The target is a CENP-V/GFA domain-containing protein.

Target sequence: MLEGSCLCGAVRYEVIADPGPIIHCHCHTCRKAHGAAFSSVMPVARDAFRWTAGEEALNRFESSTGKFRHFCTKCGSQIMAERVNQPVVLLRLGCLDTEIEGNPLGHIWRSDCASWYDPKDALPEYPEGFPAK

Starting minibinder: GRRARRERRRRAAIAIRRHLEEEYPELRSQMTERAMAQLVFALVLVAEENGLDDPREVMRVWQRIIQ

Predicted starting complex, target first:
């Protein structure tokens, strides 16, 4: 079981599943949404995810048609994103509290990368999505 | 039924895993079996929800989901 929370602790969630792969997304939207060089993302089954506290403090931003990024209105933490009518949701791992063994797949959307950051972790890099040719 | 769905998921998982190994051979050296199984399971769910039999179409929908 995975557990996570926002910076202020008002919003909490759990995922009744084993940890999945980790993807580091450098797309423009992820960089702006997180104020960061990339977003660390873990897809999990929608049916395994539930909010356990603070749903009243959540809001969401529709960053493209049907794609919603959920954040805490009290502290701003980006917690989870989803596309409507899809069976997985995307954890923003900065909010994960459970200690996990990492399963990194690599860096995606490196074509959008910040000019000031180049990862040194020897992970695969993909100019766009993952996996991709 | 539950049995028929389990069997469809199993067949989808086999097809999707084969596709990943053929098209993205580097993944075998970069992922644990556990991580691969979780990726394949997520892709099976995508295939089921979207009514897709072709792993290439599953991957296209997946790309839209994770972006």
């Amino acid at each position: 079981m995975l557990e996570g929370s926002c910076l202020c602790g008002a919003v909490r969630y759990e995922v009744i599943a084993d940890p999945g792969p980790i993807i580091h997304c450098h797309c423009h939207t992820c960089r702006k949404a997180h104020g960061a060089a990339f977003s660390s993302v873990m897809p999990v089954a929608r049916d395994a995810f539930r909010w356990t506290a603070g749903e009243e403090a959540l809001n969401r931003f529709e960053s493209s048609t049907g794609k919603f990024r959920h954040f805490c209105t009290k502290c701003g933490s980006q917690i989870m994103a989803e596309r409507v009518n899809q069976p997985v949701v995307l954890l923003r791992l900065g909010c994960l509290d459970t200690e996990i063994e990492g399963n990194p797949l690599g860096h995606i959307w490196r074509s959008d990368c910040a000019s000031w950051y180049d990862p040194k972790d020897a992970l695969p890099e993909y100019p766009e999505g993952f996996p991709a040719k | 039924g539950r049995r028929a769905r389990r069997e469809r998921r199993r067949r989808a998982a086999i097809a999707i895993r084969r596709h990943l190994e053929e098209e993205y051979p580097e993944l075998r050296s970069q992922m644990t079996e556990r991580a691969m199984a979780q990726l394949v399971f997520a892709l099976v769910l995508v295939a089921e929800e979207n009514g897709l039999d072709d792993p290439r179409e599953v991957m296209r929908v997946w790309q839209r989901i994770i972006q």

Every structure and outcome here comes from computed models of the complex, and none has been measured.

## E23W

Suppose the binder carries E23W: is it a poorer binder? No, it is predicted to be about as good as before. In helix 1, Glu23 only grazes the target's Lys133, while tryptophan lies against it and adds a hydrogen bond through its backbone. That brings no net benefit, so the starting sequence remains the working design.

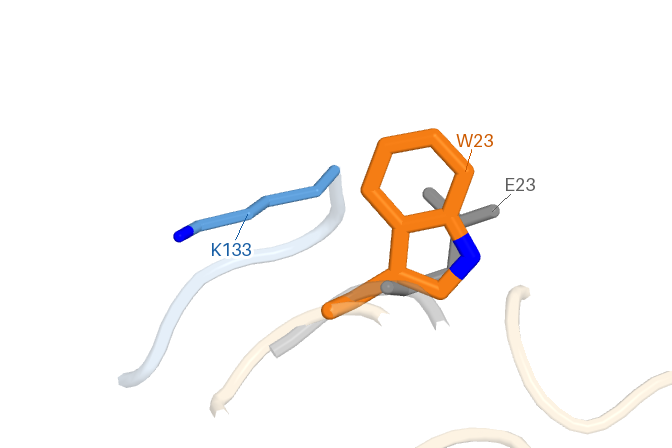
E23W beside the target's Lys133, with the old side chain in gray, the new one in orange and target residues in blue. The close-ups each come from a single predicted structure, whose polar contacts are dashed; the description keeps to bonds found in a majority of the models.

## E49I

How does E49I compare with the working design? It probably matches it, and is left behind. Glutamate and isoleucine both rest on the target's Pro87 from helix 3, suggesting that this contact does not need a negative charge.

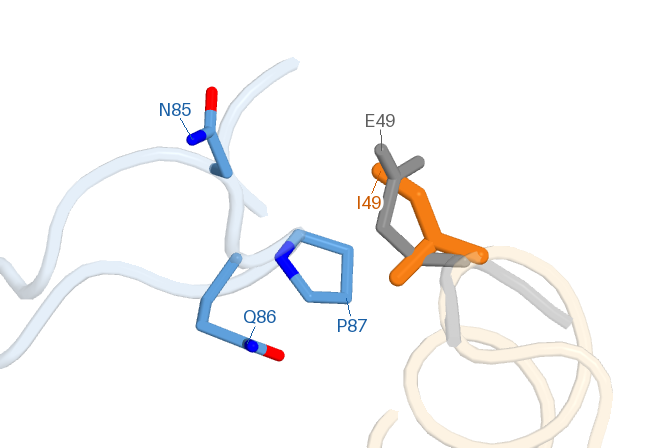
E49I near the target's Asn85, Gln86 and Pro87.

## Q67R

Does the binder attach better after Q67R? No, it is expected to attach about as before. At the binder's C-terminus, arginine keeps glutamine's contact with target Trp109 and its backbone hydrogen bonds to target Lys67 and Arg69. It also reaches target Cys27, to no evident advantage, so glutamine stays.

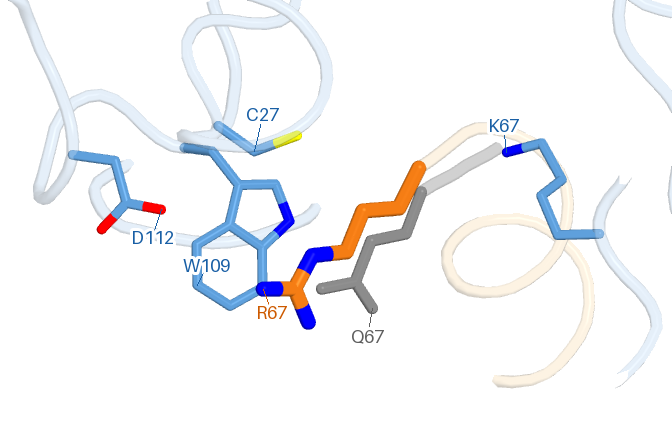
Q67R with the target's Cys27, Lys67, Trp109 and Asp112.

## E49R and Q67W

Would E49R and Q67W together make a poorer binder? No, the prediction is a better one, and both join the working design. Binder Arg49 still touches target Pro87 and now hydrogen-bonds to the backbone of nearby Asn85, a job that suits a long donor side chain. Binder Trp67 lies against target Cys27 and Trp109 but loses the backbone bond to Arg69. Neither substitution can claim the gain alone.

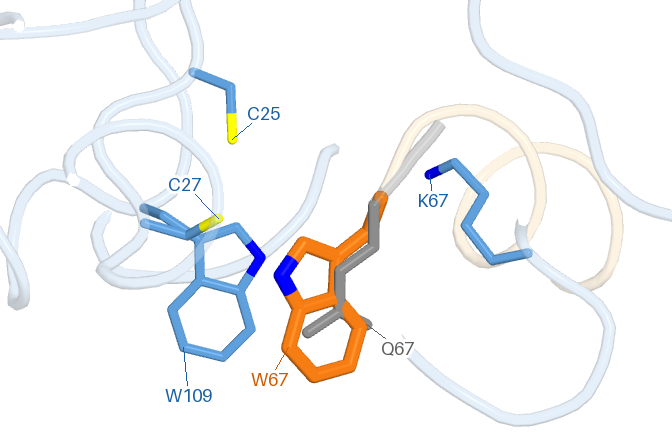
Q67W with the target's Cys25, Cys27, Lys67 and Trp109.

## T32H, R60I and R64W

How does a mutant with T32H, R60I and R64W fare? It probably performs like the working design, which stays unchanged. In the binder's loop, His32 adds contact with target Asn103. In helix 4, Ile60 touches target Ala132 as arginine does, and Trp64 spreads over target Arg83 and Gln86. The hydrogen bonds from binder positions 32 and 64 use the backbone and survive, which may explain the tolerance.

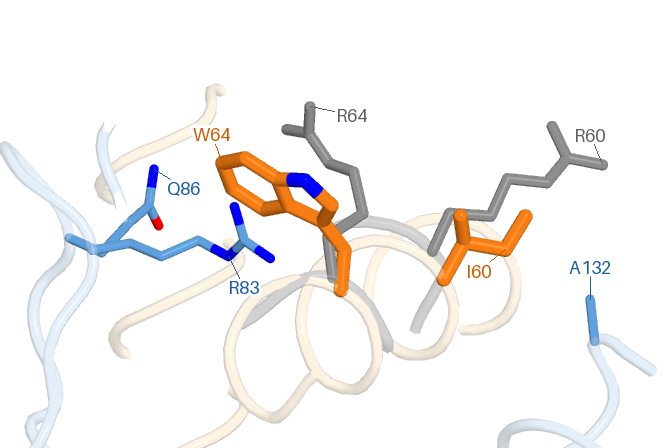
R64W and R60I near the target's Arg83, Gln86 and Ala132.

## H19V, Q38A and R60K

Does the binder hold on better with H19V, Q38A and R60K? No, it is predicted to hold less well, and the mutant is dropped. Valine cannot replace the hydrogen bond from His19, in helix 1, to the backbone of target Lys133. Binder Ala38 still meets target Gly20 but falls short of Asp18, and binder Lys60 loses touch with target Ala132. Any of these losses could contribute.

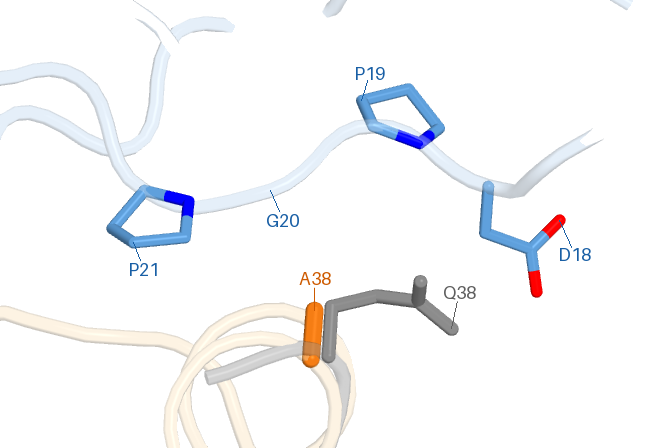
Q38A beside the target's Asp18, Pro19, Gly20 and Pro21.

## A42L

Suppose helix 3 carries A42L: does binding suffer? No, it is predicted to improve, and the substitution is kept. Binder Ala42 hardly reaches target Val88, whereas leucine settles against Pro43, Val44, Ala45 and Val88 on the target's strands. The likely reason is that the larger aliphatic side chain covers a hydrophobic patch that alanine leaves open.

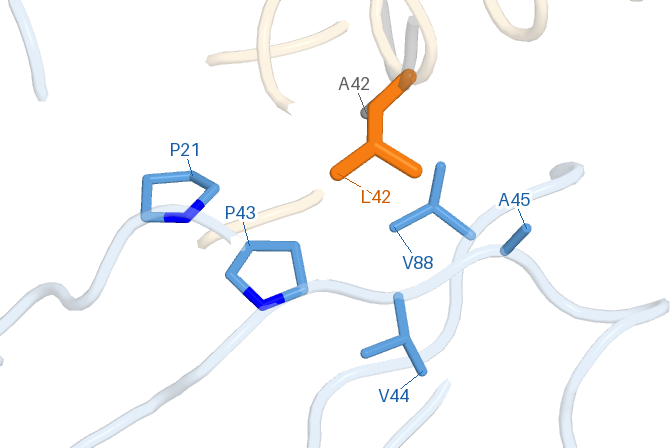
A42L with the target's Pro21, Pro43, Val44, Ala45 and Val88.

## Q30Y, M31Q and I66L

What do Q30Y, M31Q and I66L do together? The mutant probably equals the working design and is not adopted. Binder Tyr30 extends from target Pro124 to Ala122 and Leu123. Binder Gln31 trades methionine's contact with target Pro21 for hydrogen bonds to the target backbone at Asn103 and Pro104. Binder Leu66 meets target Ile23 and Phe130, as isoleucine does. The new hydrogen bonds may only repay the cost of displacing water.

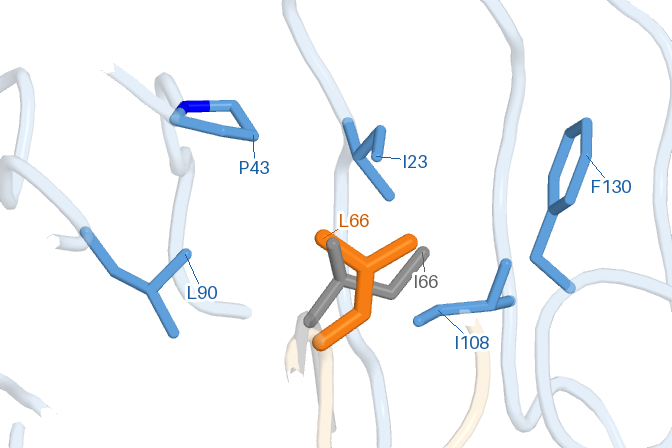
I66L among the target's Ile23, Pro43, Leu90, Ile108 and Phe130.

## E26H, Q63M and W67Q

Does the binder attach better after E26H, Q63M and W67Q? Yes, in the prediction it does, and all are carried forward. In helix 2, Glu26 hydrogen-bonds to target Tyr126; histidine instead lies against Tyr126 and Ala132 and bonds to the backbone of Pro131. In helix 4, Met63 exchanges a hydrogen bond to target Phe130's backbone for nonpolar contact with that residue. Binder position 67 returns to glutamine and touches only target Trp109. A closer fit to the target's C-terminal loop is plausible, though the individual effects cannot be separated.

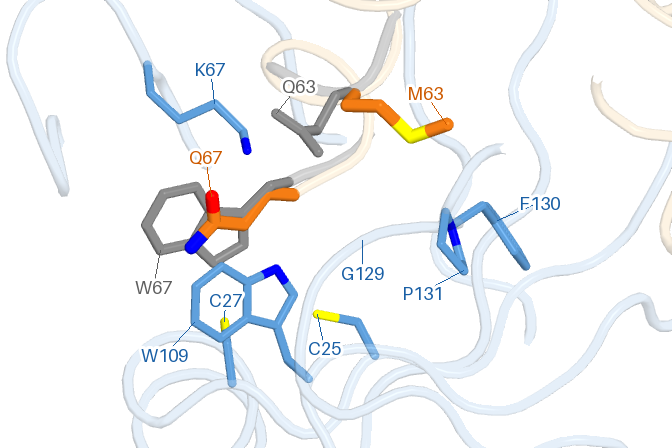
W67Q and Q63M with target residues including Cys27, Trp109, Gly129 and Phe130.

## Q30Y

How does Q30Y perform by itself? It probably underperforms the working design, so glutamine stays. Gln30, in helix 2, now hydrogen-bonds with target Asn103 and Leu105. Tyrosine gives up those bonds and leans on target Leu123 and Pro124. Its neutral showing earlier may reflect the accompanying substitutions, or the fact that glutamine had no such bonds to lose there.

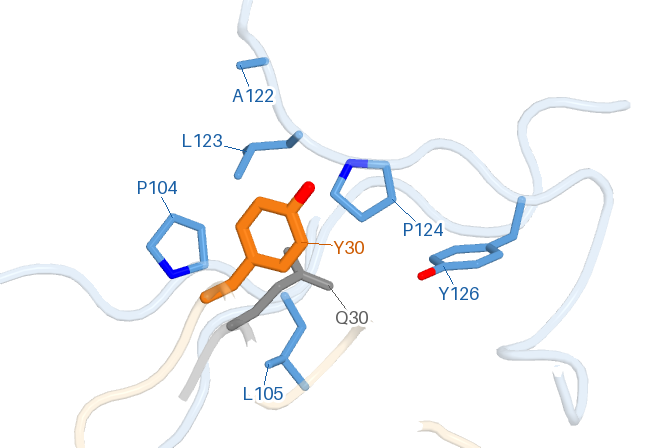
Q30Y near target residues including Leu105, Leu123 and Pro124.

## L42Y and R64Q

Would L42Y with R64Q make a poorer binder? Yes, the prediction is a far poorer one, and neither is kept. Binder Tyr42 touches the same target patch as leucine, while binder Gln64 retains the backbone bond to target Arg83 and removes a positive charge from beside it. These contacts do not explain the drop. Tyrosine may be too bulky or polar here, and the loss of binder Gln30's hydrogen bonds hints at a shifted fit.

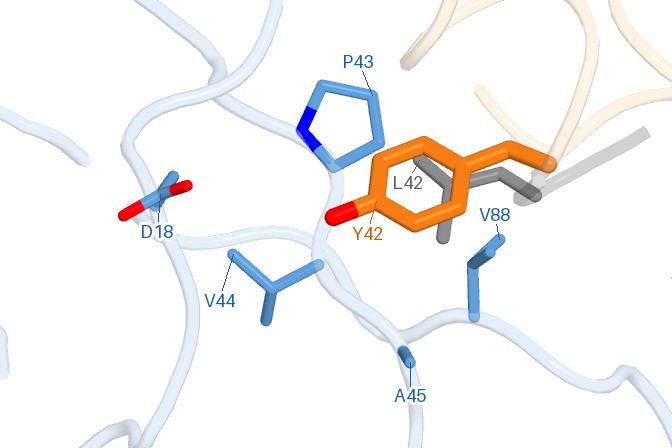
L42Y with the target's Asp18, Pro43, Val44, Ala45 and Val88.

## Q38A

Where does Q38A alone stand against the working design? It is probably level with it, and is set aside. Gln38, in helix 3, rests on target Gly20, while alanine only brushes that loop. Binder Arg34 also loses its salt bridge to target Asp18. Both contacts seem dispensable, which points toward H19V, R60K or the combination as the cause of the earlier decline.

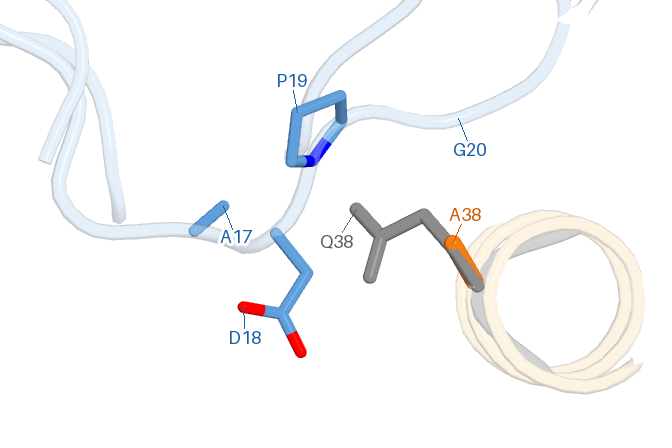
Q38A beside the target's Ala17, Asp18, Pro19 and Gly20.

## Q30L and M63Q

Do Q30L and M63Q tighten attachment? No, modelled binding is about as before, and the working design stands. Binder Leu30 loses the side-chain hydrogen bond to target Leu105, but still touches Leu105 and Pro124 and keeps its backbone bond to Asn103. Binder Gln63 regains its bond to target Phe130's backbone. Both may be tolerated, or their effects may cancel.

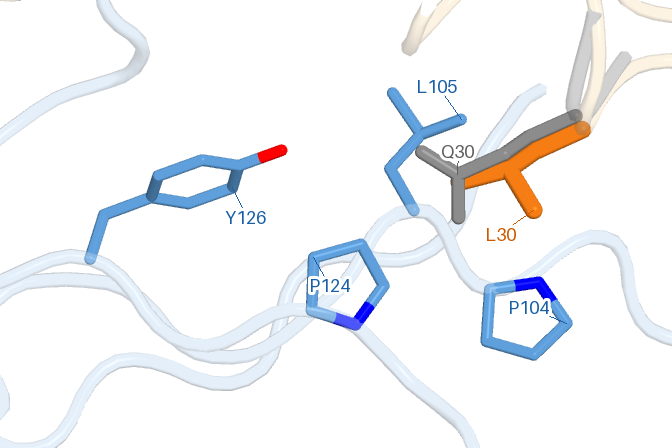
Q30L with the target's Pro104, Leu105, Pro124 and Tyr126.

## T32L, N50L and I65N

Suppose T32L, N50L and I65N are present: is binding weaker? Yes, it is predicted to be much weaker, and the mutant is discarded. Binder Leu32 touches target Asn103 without threonine's backbone bond, and binder Leu50 cannot make asparagine's hydrogen bond to target Gln86. In helix 4, Asn65 gains a backbone bond to target Lys67 but leaves target Val88. Losing polar anchors and hydrophobic contact together probably accounts for the damage.

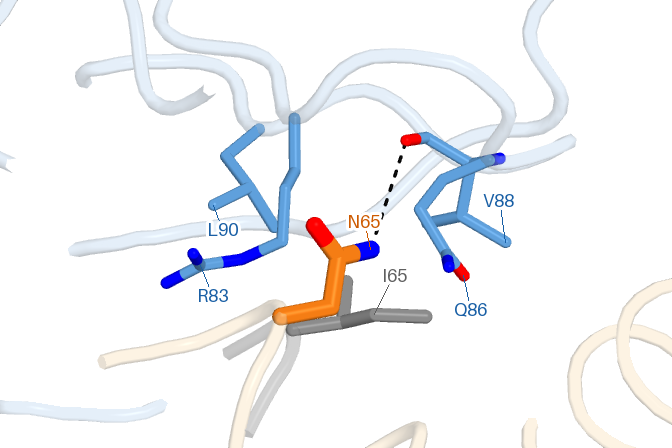
I65N near the target's Arg83, Gln86, Val88 and Leu90.

## Q30K, N50K and M63I

How do Q30K, N50K and M63I affect the binder? The mutant probably trails the working design and is not kept. Binder Lys30 retains target Pro124 but loses Asn103 and Leu105, and Lys50, in helix 3, loses the bond to target Gln86. Binder Ile63 preserves methionine's contacts, making the lysines the likelier culprits.

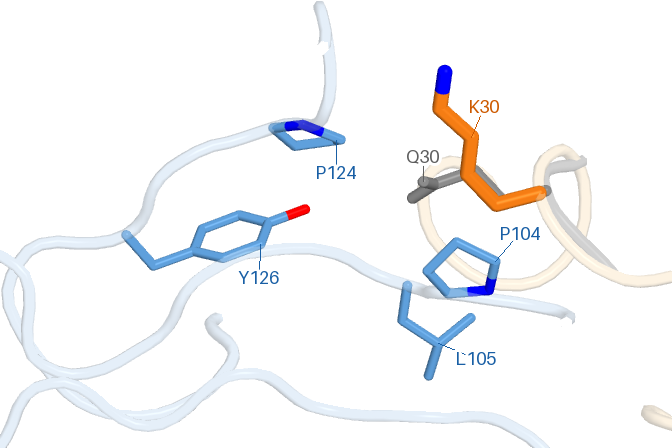
Q30K with the target's Pro104, Leu105, Pro124 and Tyr126.

## R28A

Does the binder attach better with R28A? No, it is expected to attach about as before, and arginine stays. Neither residue makes lasting contact with the target from this spot in helix 2, which fits the lack of effect.

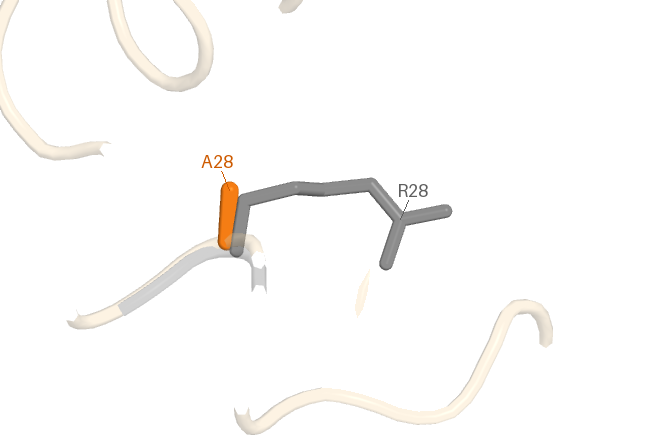
R28A, with no target residue close enough to be drawn.

## What the target wants

The best design carries E26H, A42L, E49R and Q63M. It is predicted to bind far better than the start, with a confidently modelled interface.

Best design: GRRARRERRRRAAIAIRRHLEEEYPHLRSQMTERAMAQLVFLLVLVAERNGLDDPREVMRVWMRIIQ

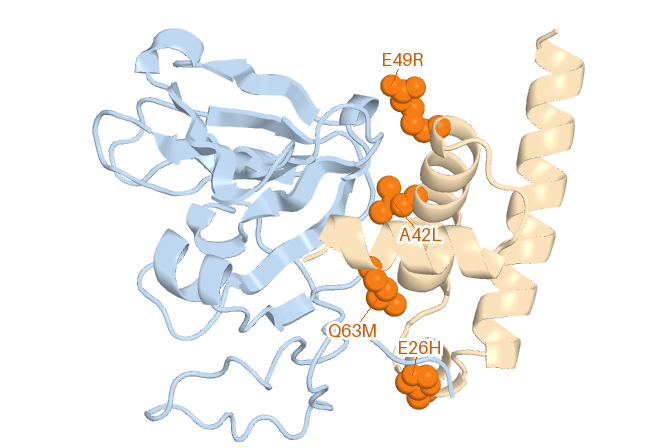
The final complex, with the target in pale blue, the binder in pale orange and side chains that differ from the start as orange spheres.

The predictions favor hydrophobic side chains against the target's strands. The clearest case is leucine at binder position 42, with binder Trp62, Ile65 and Ile66 also meeting strand residues. Along the target's C-terminal loop, they favor binder His26 with Met63, although glutamine at 63 also appears workable.

Around these contacts, the predictions favor hydrogen bonds to the target's loops: binder Arg49 to Asn85, Asn50 to Gln86, and the backbone of Thr32 to Asn103. Binder position 30 does best with a residue that stays against target Leu105, such as glutamine or perhaps leucine. Binder positions 23, 28, 38 and 67 tolerate the single substitutions tried.

The predictions argue against Q30Y on its own. More tentatively, because the evidence comes from combined substitutions, they also disfavor valine at binder position 19, lysine at 30, tyrosine at 42, leucine or lysine at 50, and a small polar residue at 65. Extra contacts alone often leave predicted binding unchanged.